The target was a STAS domain-containing protein from Succinimonas, possibly just one domain of it: MDITITENDTHTLMAVSGRIDAITSPDLDAKFNEYHENARKKAAKLPVVLDLSQAEYISSAGLRSVLKMAKTCNAEKNRLLICGIQPLVYEVFRISGFVSILTIVNTREDALAML

The starting binder was an antibody Fv: VH: EVQLVQSGAEVKKPGASVKVSCKASGYNITDYLLYWVRQAPGQGLEWIGEINAEYGITNFNEKFKSRATLTVDTSTSTAYLELSSLRSEDTAVYYCARPGFDDYWGQGTLVTVSS VL: DIQMTQSPSSLSASVGDRVTITCKASQNINQHLAWFQQKPGKAPKGLIYSASYLASGVPSRFSGSGSGTDFTLTISSLQPEDFATYYCQQYYGGTVTFGQGTKVEIK

Computed backbone of the complex, before any changes:
Amino acid sequence: MDITITENDTHTLMAVSGRIDAITSPDLDAKFNEYHENARKKAAKLPVVLDLSQAEYISSAGLRSVLKMAKTCNAEKNRLLICGIQPLVYEVFRISGFVSILTIVNTREDALAML
Amino acid sequence: EVQLVQSGAEVKKPGASVKVSCKASGYNITDYLLYWVRQAPGQGLEWIGEINAEYGITNFNEKFKSRATLTVDTSTSTAYLELSSLRSEDTAVYYCARPGFDDYWGQGTLVTVSS
Amino acid sequence: DIQMTQSPSSLSASVGDRVTITCKASQNINQHLAWFQQKPGKAPKGLIYSASYLASGVPSRFSGSGSGTDFTLTISSLQPEDFATYYCQQYYGGTVTFGQGTKVEIK
């Protein structure tokens, strides 16, 4: 699993590739927490765009990590937008019941249009 | 073997309420989203709402949001749909269903609303 | 709300025919569309999910295609057990909507 974080004037982009499972979700947690602490020091509450277009698999542990990210952003009055979810990964979000409580859009472009 | 077994047919008067049960077996009811769907005689399928029992998350078709209540008793592995302020147009077969890759449906419960 | 419109509302066909049923969404739903088969007196059964993925145990004569707003269910060679009503279902975002159904009858 690879995670890249790109910061700009309007948002922070987190792009995730590979598998988000019980083995790799702690790395996702750690990367987000590191970013979140640095952003608080800068007093910049930019929206976070989580791009899952290259994430081919998510487990229940991975899903809990995404939900934790969403709760953290909400607690700081910051937006989390999730985009690019592949069809089979989307089914995992759906059957868990999380689609209705997360901000999920089709593409990165759609997410940016909502900023 | 996954099974969804629903309660028996009901006859109600306008203004009453009905509570349909859906007993799940062969899986843990808290692990999957459950849909409620109805079908009026000779008509198509209509989604009423959904429940995730693990987190207590519900989501409804706006048409039913003010009259429908979804609950799960995890100790008995039983989901419930309660529909209040019944009208003749609520006459339908009511289904519970587990959506996903392999979907599972209850056998349906006929609710008849007549004066 | 996202409306789903199926065409045709009914059709008559013979065993061996190629059958095509269409479903149109009132807005872009990406690939978040399922197809269901329902026989008289029975609960629906899932055939296709994510527009084109065949559910487990569904015969390969069933296929689905499309994305965005326009979707198609195809039965390549109709069998006697395929005479039923077919429904599309969108599940984009937080809502679920069925099409009105397409009844496939024996000619």

The site was mostly helical, centred on the target's stretch from P87 to I101 and flanked by R64, L67 and the loop at I104 to N106. VH lay over the largely hydrophobic part, from target I95 to I101, while VL gathered around target Y90 and E91. Residues are numbered sequentially along each chain, not by an antibody convention. Every structure and binding effect described here was predicted by computation, not measured. Each mutant carried one swap and was compared with the incumbent, the best design up to that point.

VH G100→N, in CDR-H3, was predicted to impair binding severely. The glycine had only grazed target R94 and I95, and the mutant could not be placed on the target with confidence. A glycine that close to the surface may leave little room for a side chain, or may allow a backbone shape that other residues resist.

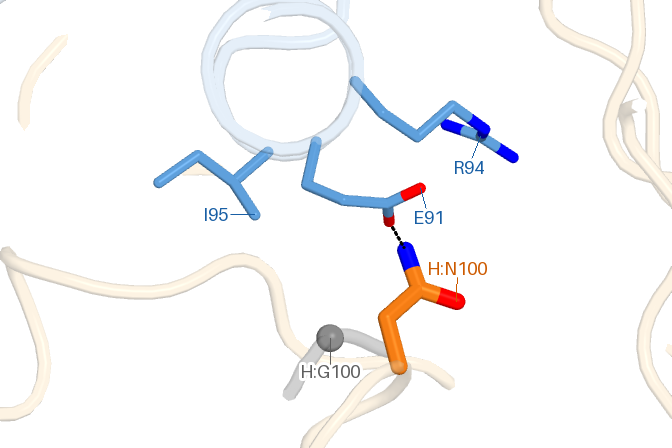
VH G100→N beside target E91, R94 and I95, with the old side chain in gray, the new one in orange and target residues in blue. Only one of the repeated predictions is pictured each time, with dashes for its possible hydrogen bonds; a bond that most other predictions lack is treated as absent in the text.

VL Y91→G, in CDR-L3, ranked far lower than the incumbent. The tyrosine had packed against target Y90, E91 and R94, with a hydrogen bond to E91 and another from its backbone to Y90. Glycine gave no reliable pose, which suggested that the large, polar-tipped ring was an anchor.

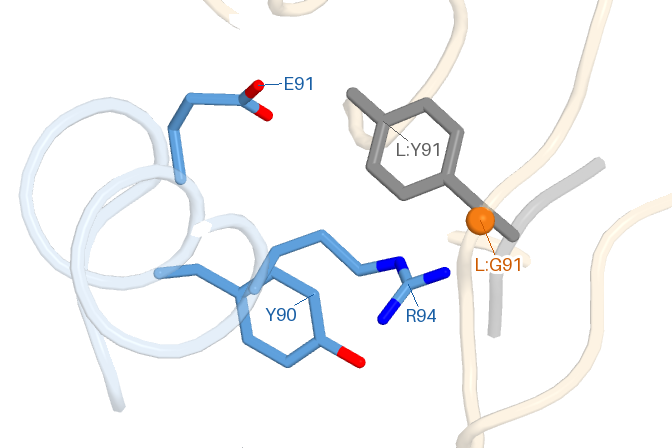
VL Y91→G with target Y90, E91 and R94.

VH I57→T, in CDR-H2, was predicted to be harmful. Isoleucine had rested on target F98 and I101, whereas threonine kept only I101. The smaller, more polar side chain probably covered this greasy patch less well.

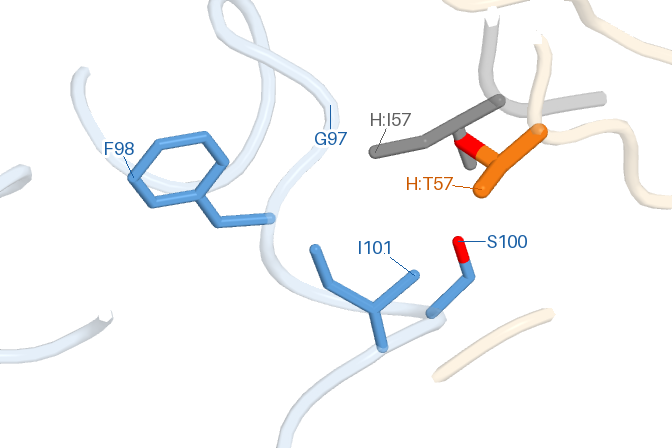
VH I57→T near target G97, F98, S100 and I101.

VH N52→D, also in CDR-H2, was predicted to impair binding sharply. The asparagine had hydrogen-bonded to the backbone of target S96, and with aspartate the pose became uncertain. The two are almost the same shape, but aspartate cannot donate a hydrogen bond, and its charge would be unwelcome beside a backbone carbonyl.

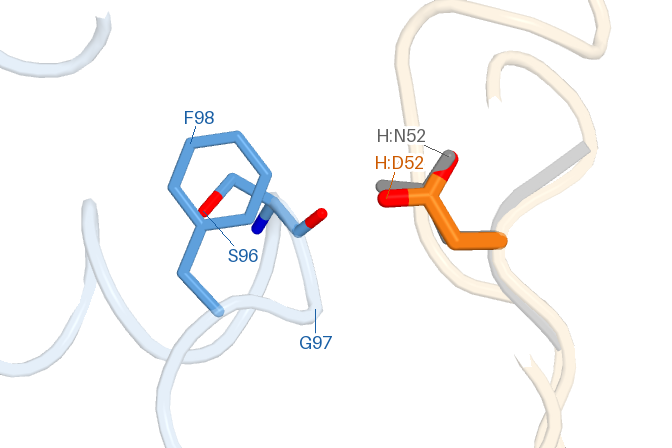
VH N52→D, laid onto the earlier design's pose, with target S96, G97 and F98.

VL Q89→D, in CDR-L3, ranked level with the incumbent and was not kept. Glutamine had just brushed target R94, and the shorter aspartate found no lasting partner despite its complementary charge. Elsewhere, VH Y55 gained a hydrogen bond to target R64, without evident benefit.

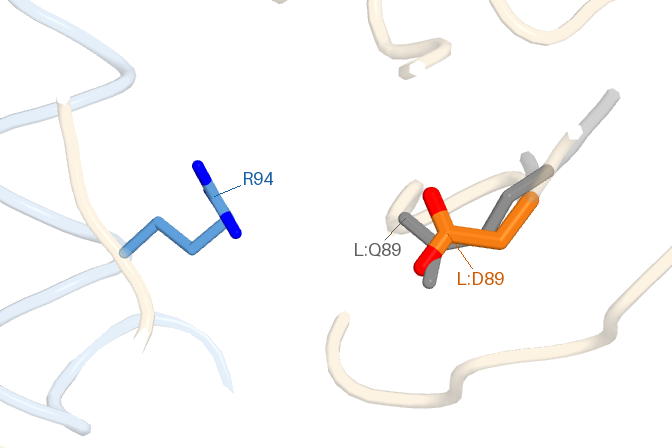
VL Q89→D and target R94.

VH F101→I, in CDR-H3, was predicted to be harmless, but no better. The ring had leaned on target L88, while isoleucine made no consistent contact, so that packing seemed dispensable. The starting design remained the incumbent.

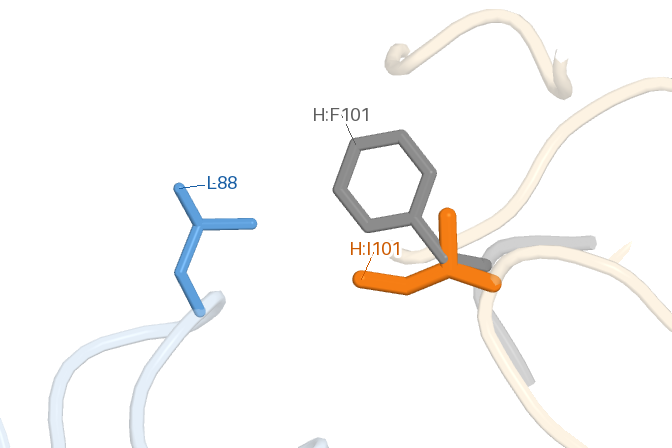
VH F101→I and target L88.

VH N52→Q was predicted to improve binding, and the mutant became the incumbent. Glutamine kept the hydrogen bond to the backbone of target S96 and added packing against G97 and F98. Nearby, VH N59 went from packing on target S100 to hydrogen-bonding with it. Unlike aspartate, glutamine preserved the neutral amide, and its extra methylene plausibly let it reach more of the surface.

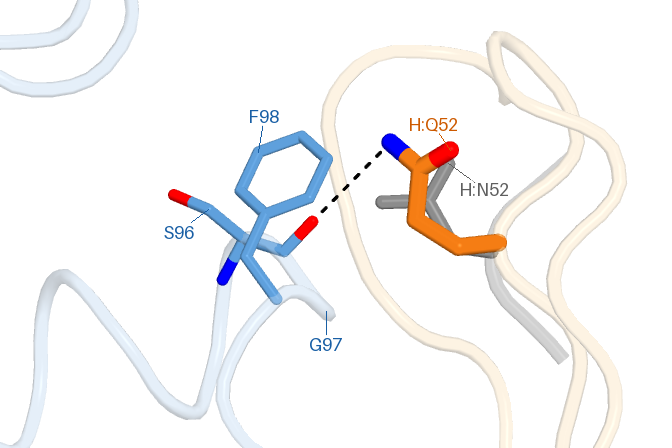
VH N52→Q with target S96, G97 and F98.

VH G100→V ranked lower than the new incumbent. Valine packed on target I95, which glycine had scarcely reached, and VH F101 joined it there, but VL N30 lost touch with target N106. With both a polar and a hydrophobic replacement faring poorly, the likely requirement was glycine's small size or backbone freedom.

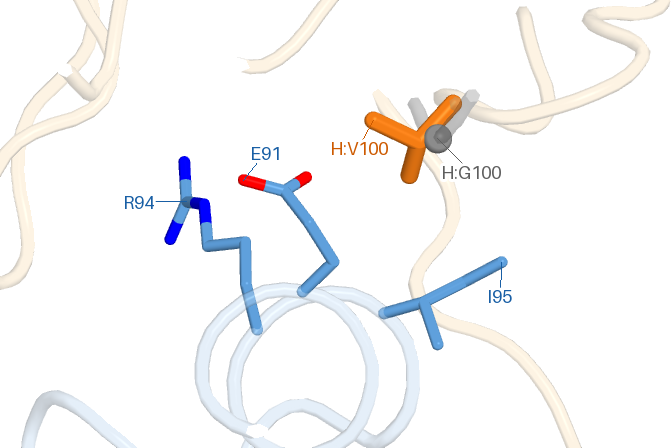
VH G100→V beside target E91, R94 and I95.

VL Y53→L, in CDR-L2, left predicted binding essentially unchanged and was not adopted. Leucine lay against target P87 and L88 just as tyrosine had. These nonpolar residues apparently needed neither a ring nor a hydroxyl opposite them.

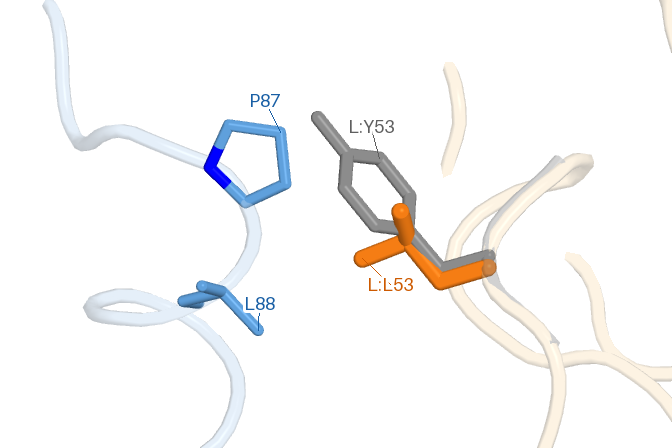
VL Y53→L against target P87 and L88.

VH N59→K, in CDR-H2, was predicted to impair binding. The asparagine's hydrogen bond to target S100 disappeared, and lysine settled on nothing in its place. A long, charged side chain was probably a poor match for the small, neutral serine.

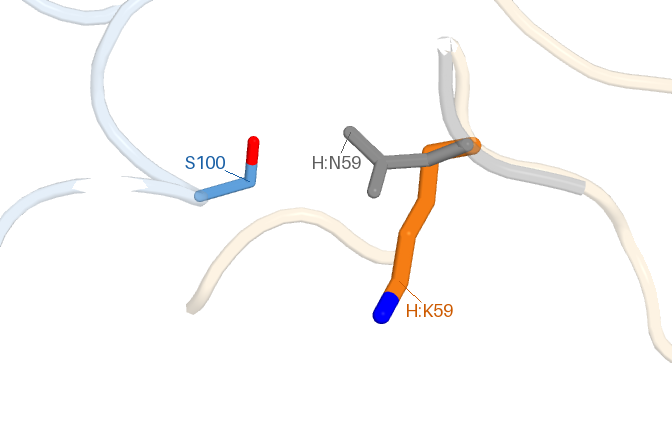
VH N59→K and target S100.

VH L33→A, in CDR-H1, ranked higher and was carried forward. Alanine kept the backbone-to-backbone hydrogen bond with target I95 but gave up leucine's packing on G97. VH Y35 lost its hydrogen bond to target R94, VH N59 returned from hydrogen-bonding to packing on S100, and VL Y92 regained contact with N106. These contacts did not readily explain the gain, though the smaller side chain may have eased crowding.

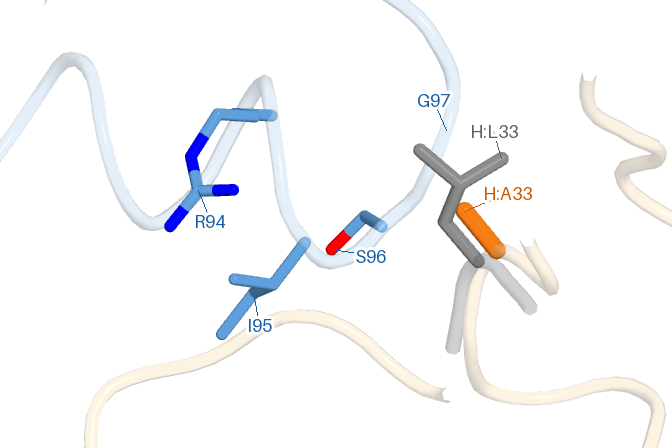
VH L33→A alongside target R94, I95, S96 and G97.

VL Y91→M was predicted to be harmful. Methionine retained the backbone hydrogen bond to target Y90 and the packing on R94, but lost the packing on Y90 and E91 and the hydrogen bond to E91. VL Y49 picked up target L88, while VL Y92 let go of N106. As with glycine, the result pointed to a need for tyrosine's broad ring, its hydroxyl, or both.

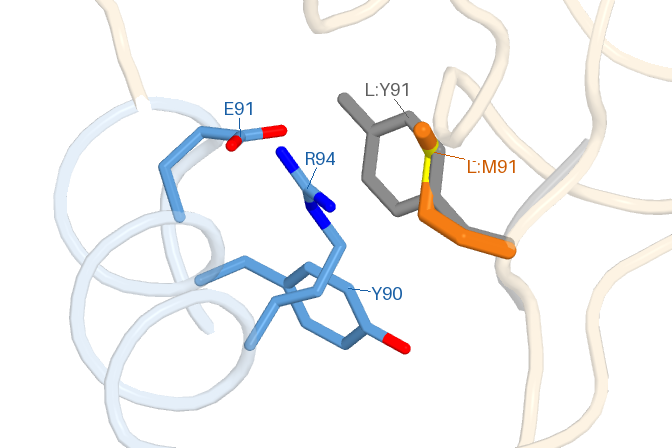
VL Y91→M with target Y90, E91 and R94.

VL G93→Y, in CDR-L3, was predicted to be helpful, and this mutant took over as incumbent. Glycine had offered only a backbone hydrogen bond to target Y90. Tyrosine kept it, packed against Y90, I104, V105 and N106, and hydrogen-bonded to N106. Meanwhile VH Q52 lost its bond to target S96, VL N30 stopped packing on N106, and VL S50 traded its hydrogen bond to E91 for packing. Covering the target's loop with a large ring seemed to outweigh those losses.

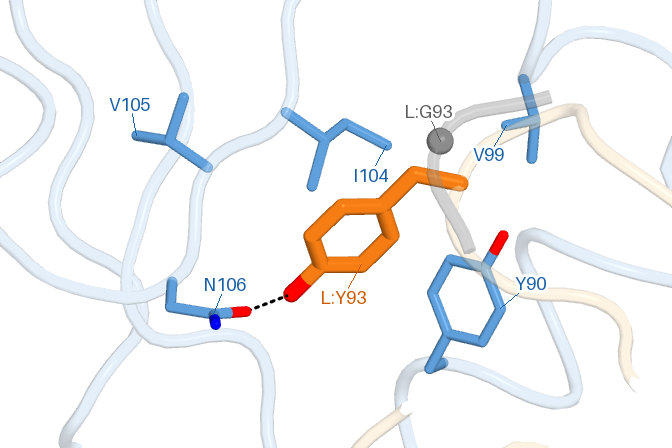
VL G93→Y among target Y90, V99, I104, V105 and N106.

VH Y55→I, in CDR-H2, ranked about the same and was set aside. Tyrosine had spanned target L67 and F98, while isoleucine touched F98 alone. Reaching L67 therefore appeared to add little, provided a hydrophobic side chain still met F98.

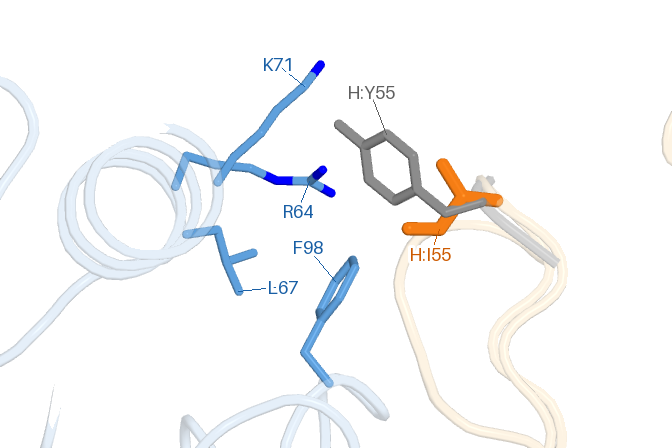
VH Y55→I near target R64, L67, K71 and F98.

VH T30→S, in CDR-H1, was predicted to be neutral, so the incumbent stood. Threonine had made only glancing contact with target R64, and serine had no steady partner. A methyl group at the rim presumably had little to contribute.

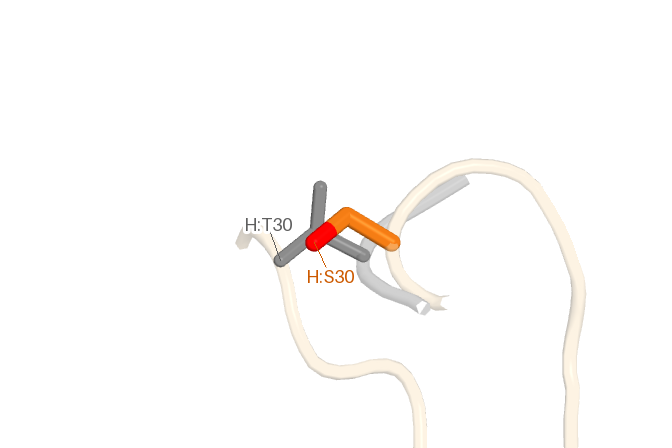
VH T30→S, with no target residue close enough to be drawn.

VL Y93→R was predicted to impair binding. Arginine held the backbone hydrogen bond to target Y90, packed on V105 and formed a hydrogen bond to the backbone of I104. However, it gave up tyrosine's packing on Y90, I104 and N106, along with the hydrogen bond to N106. Even with VH Q52 bonded to target S96 again, a flexible, charged chain seemed unable to replace the ring's broad contact.

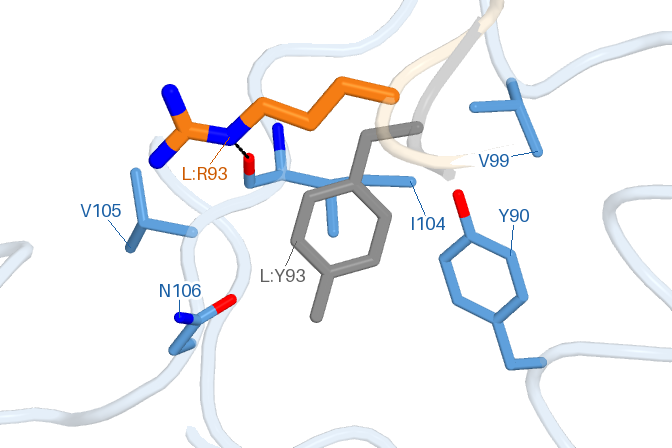
VL Y93→R among target Y90, V99, I104, V105 and N106.

VL Q31→F, in CDR-L1, ranked neither higher nor lower and was not retained. Phenylalanine added target Y90 to glutamine's contact with P87. New packing also appeared between VH P99 and target I95, VH F101 and target L88, and VL N30 and target N106. Against that, VL Y49 and S50 came away from target E91, and VL Y91 lost its backbone bond to Y90, so gains and losses may have cancelled.

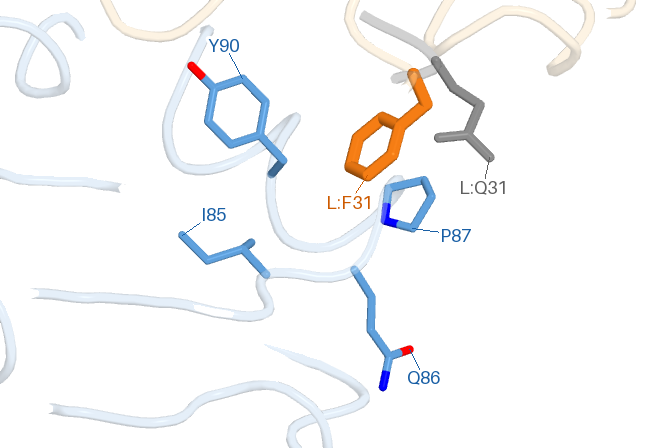
VL Q31→F near target I85, Q86, P87 and Y90.

VH Y32→W, in CDR-H1, made no appreciable difference to predicted binding and was not kept. Both rings packed on target I95, and the larger indole found nothing further to touch.

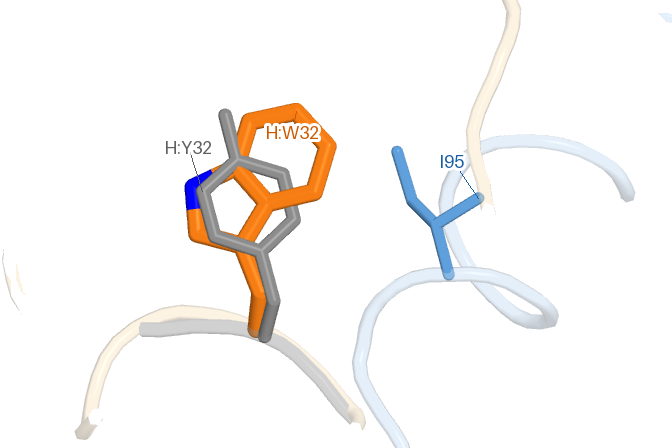
VH Y32→W against target I95.

The best design overall combined VH N52→Q, VH L33→A and VL G93→Y. It ranked far higher than the start, and its interface was predicted with confidence: VH: EVQLVQSGAEVKKPGASVKVSCKASGYNITDYALYWVRQAPGQGLEWIGEIQAEYGITNFNEKFKSRATLTVDTSTSTAYLELSSLRSEDTAVYYCARPGFDDYWGQGTLVTVSS VL: DIQMTQSPSSLSASVGDRVTITCKASQNINQHLAWFQQKPGKAPKGLIYSASYLASGVPSRFSGSGSGTDFTLTISSLQPEDFATYYCQQYYYGTVTFGQGTKVEIK

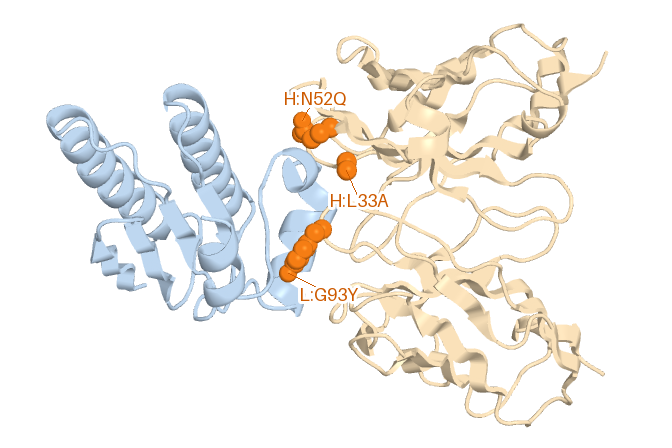
The whole final complex, with the target in pale blue, the binder in pale orange and the side chains that differ from the start as orange spheres.

Taken together, the predictions favored tyrosines at VL 91 and VL 93, the first lying against target Y90, E91 and R94 and the second extending from Y90 to the loop at I104 to N106. Both combined wide packing with hydrogen bonds. Around target G97, F98, S100 and I101, the preferred residues were a long neutral amide at VH 52, hydrophobic isoleucine at VH 57 and asparagine at VH 59. Near target R94 and I95, small residues did best: alanine at VH 33 and glycine at VH 100, both hydrogen-bonded to the target through their backbones in the final model. That model also showed a salt bridge from VH E54 to target R64, whose value no swap tested.

The predictions argued against introducing charge at VH 52, VH 59 or VL 93, adding a side chain at VH 100, making VH 57 smaller and polar, or removing the ring at VL 91. The swaps tried at VH 30, 32, 55 and 101 and at VL 31, 53 and 89 were tolerated but brought no predicted gain. In these models the target favored aromatic cover around Y90, uncharged partners around F98, and little bulk from VH 33 and VH 100 beside I95.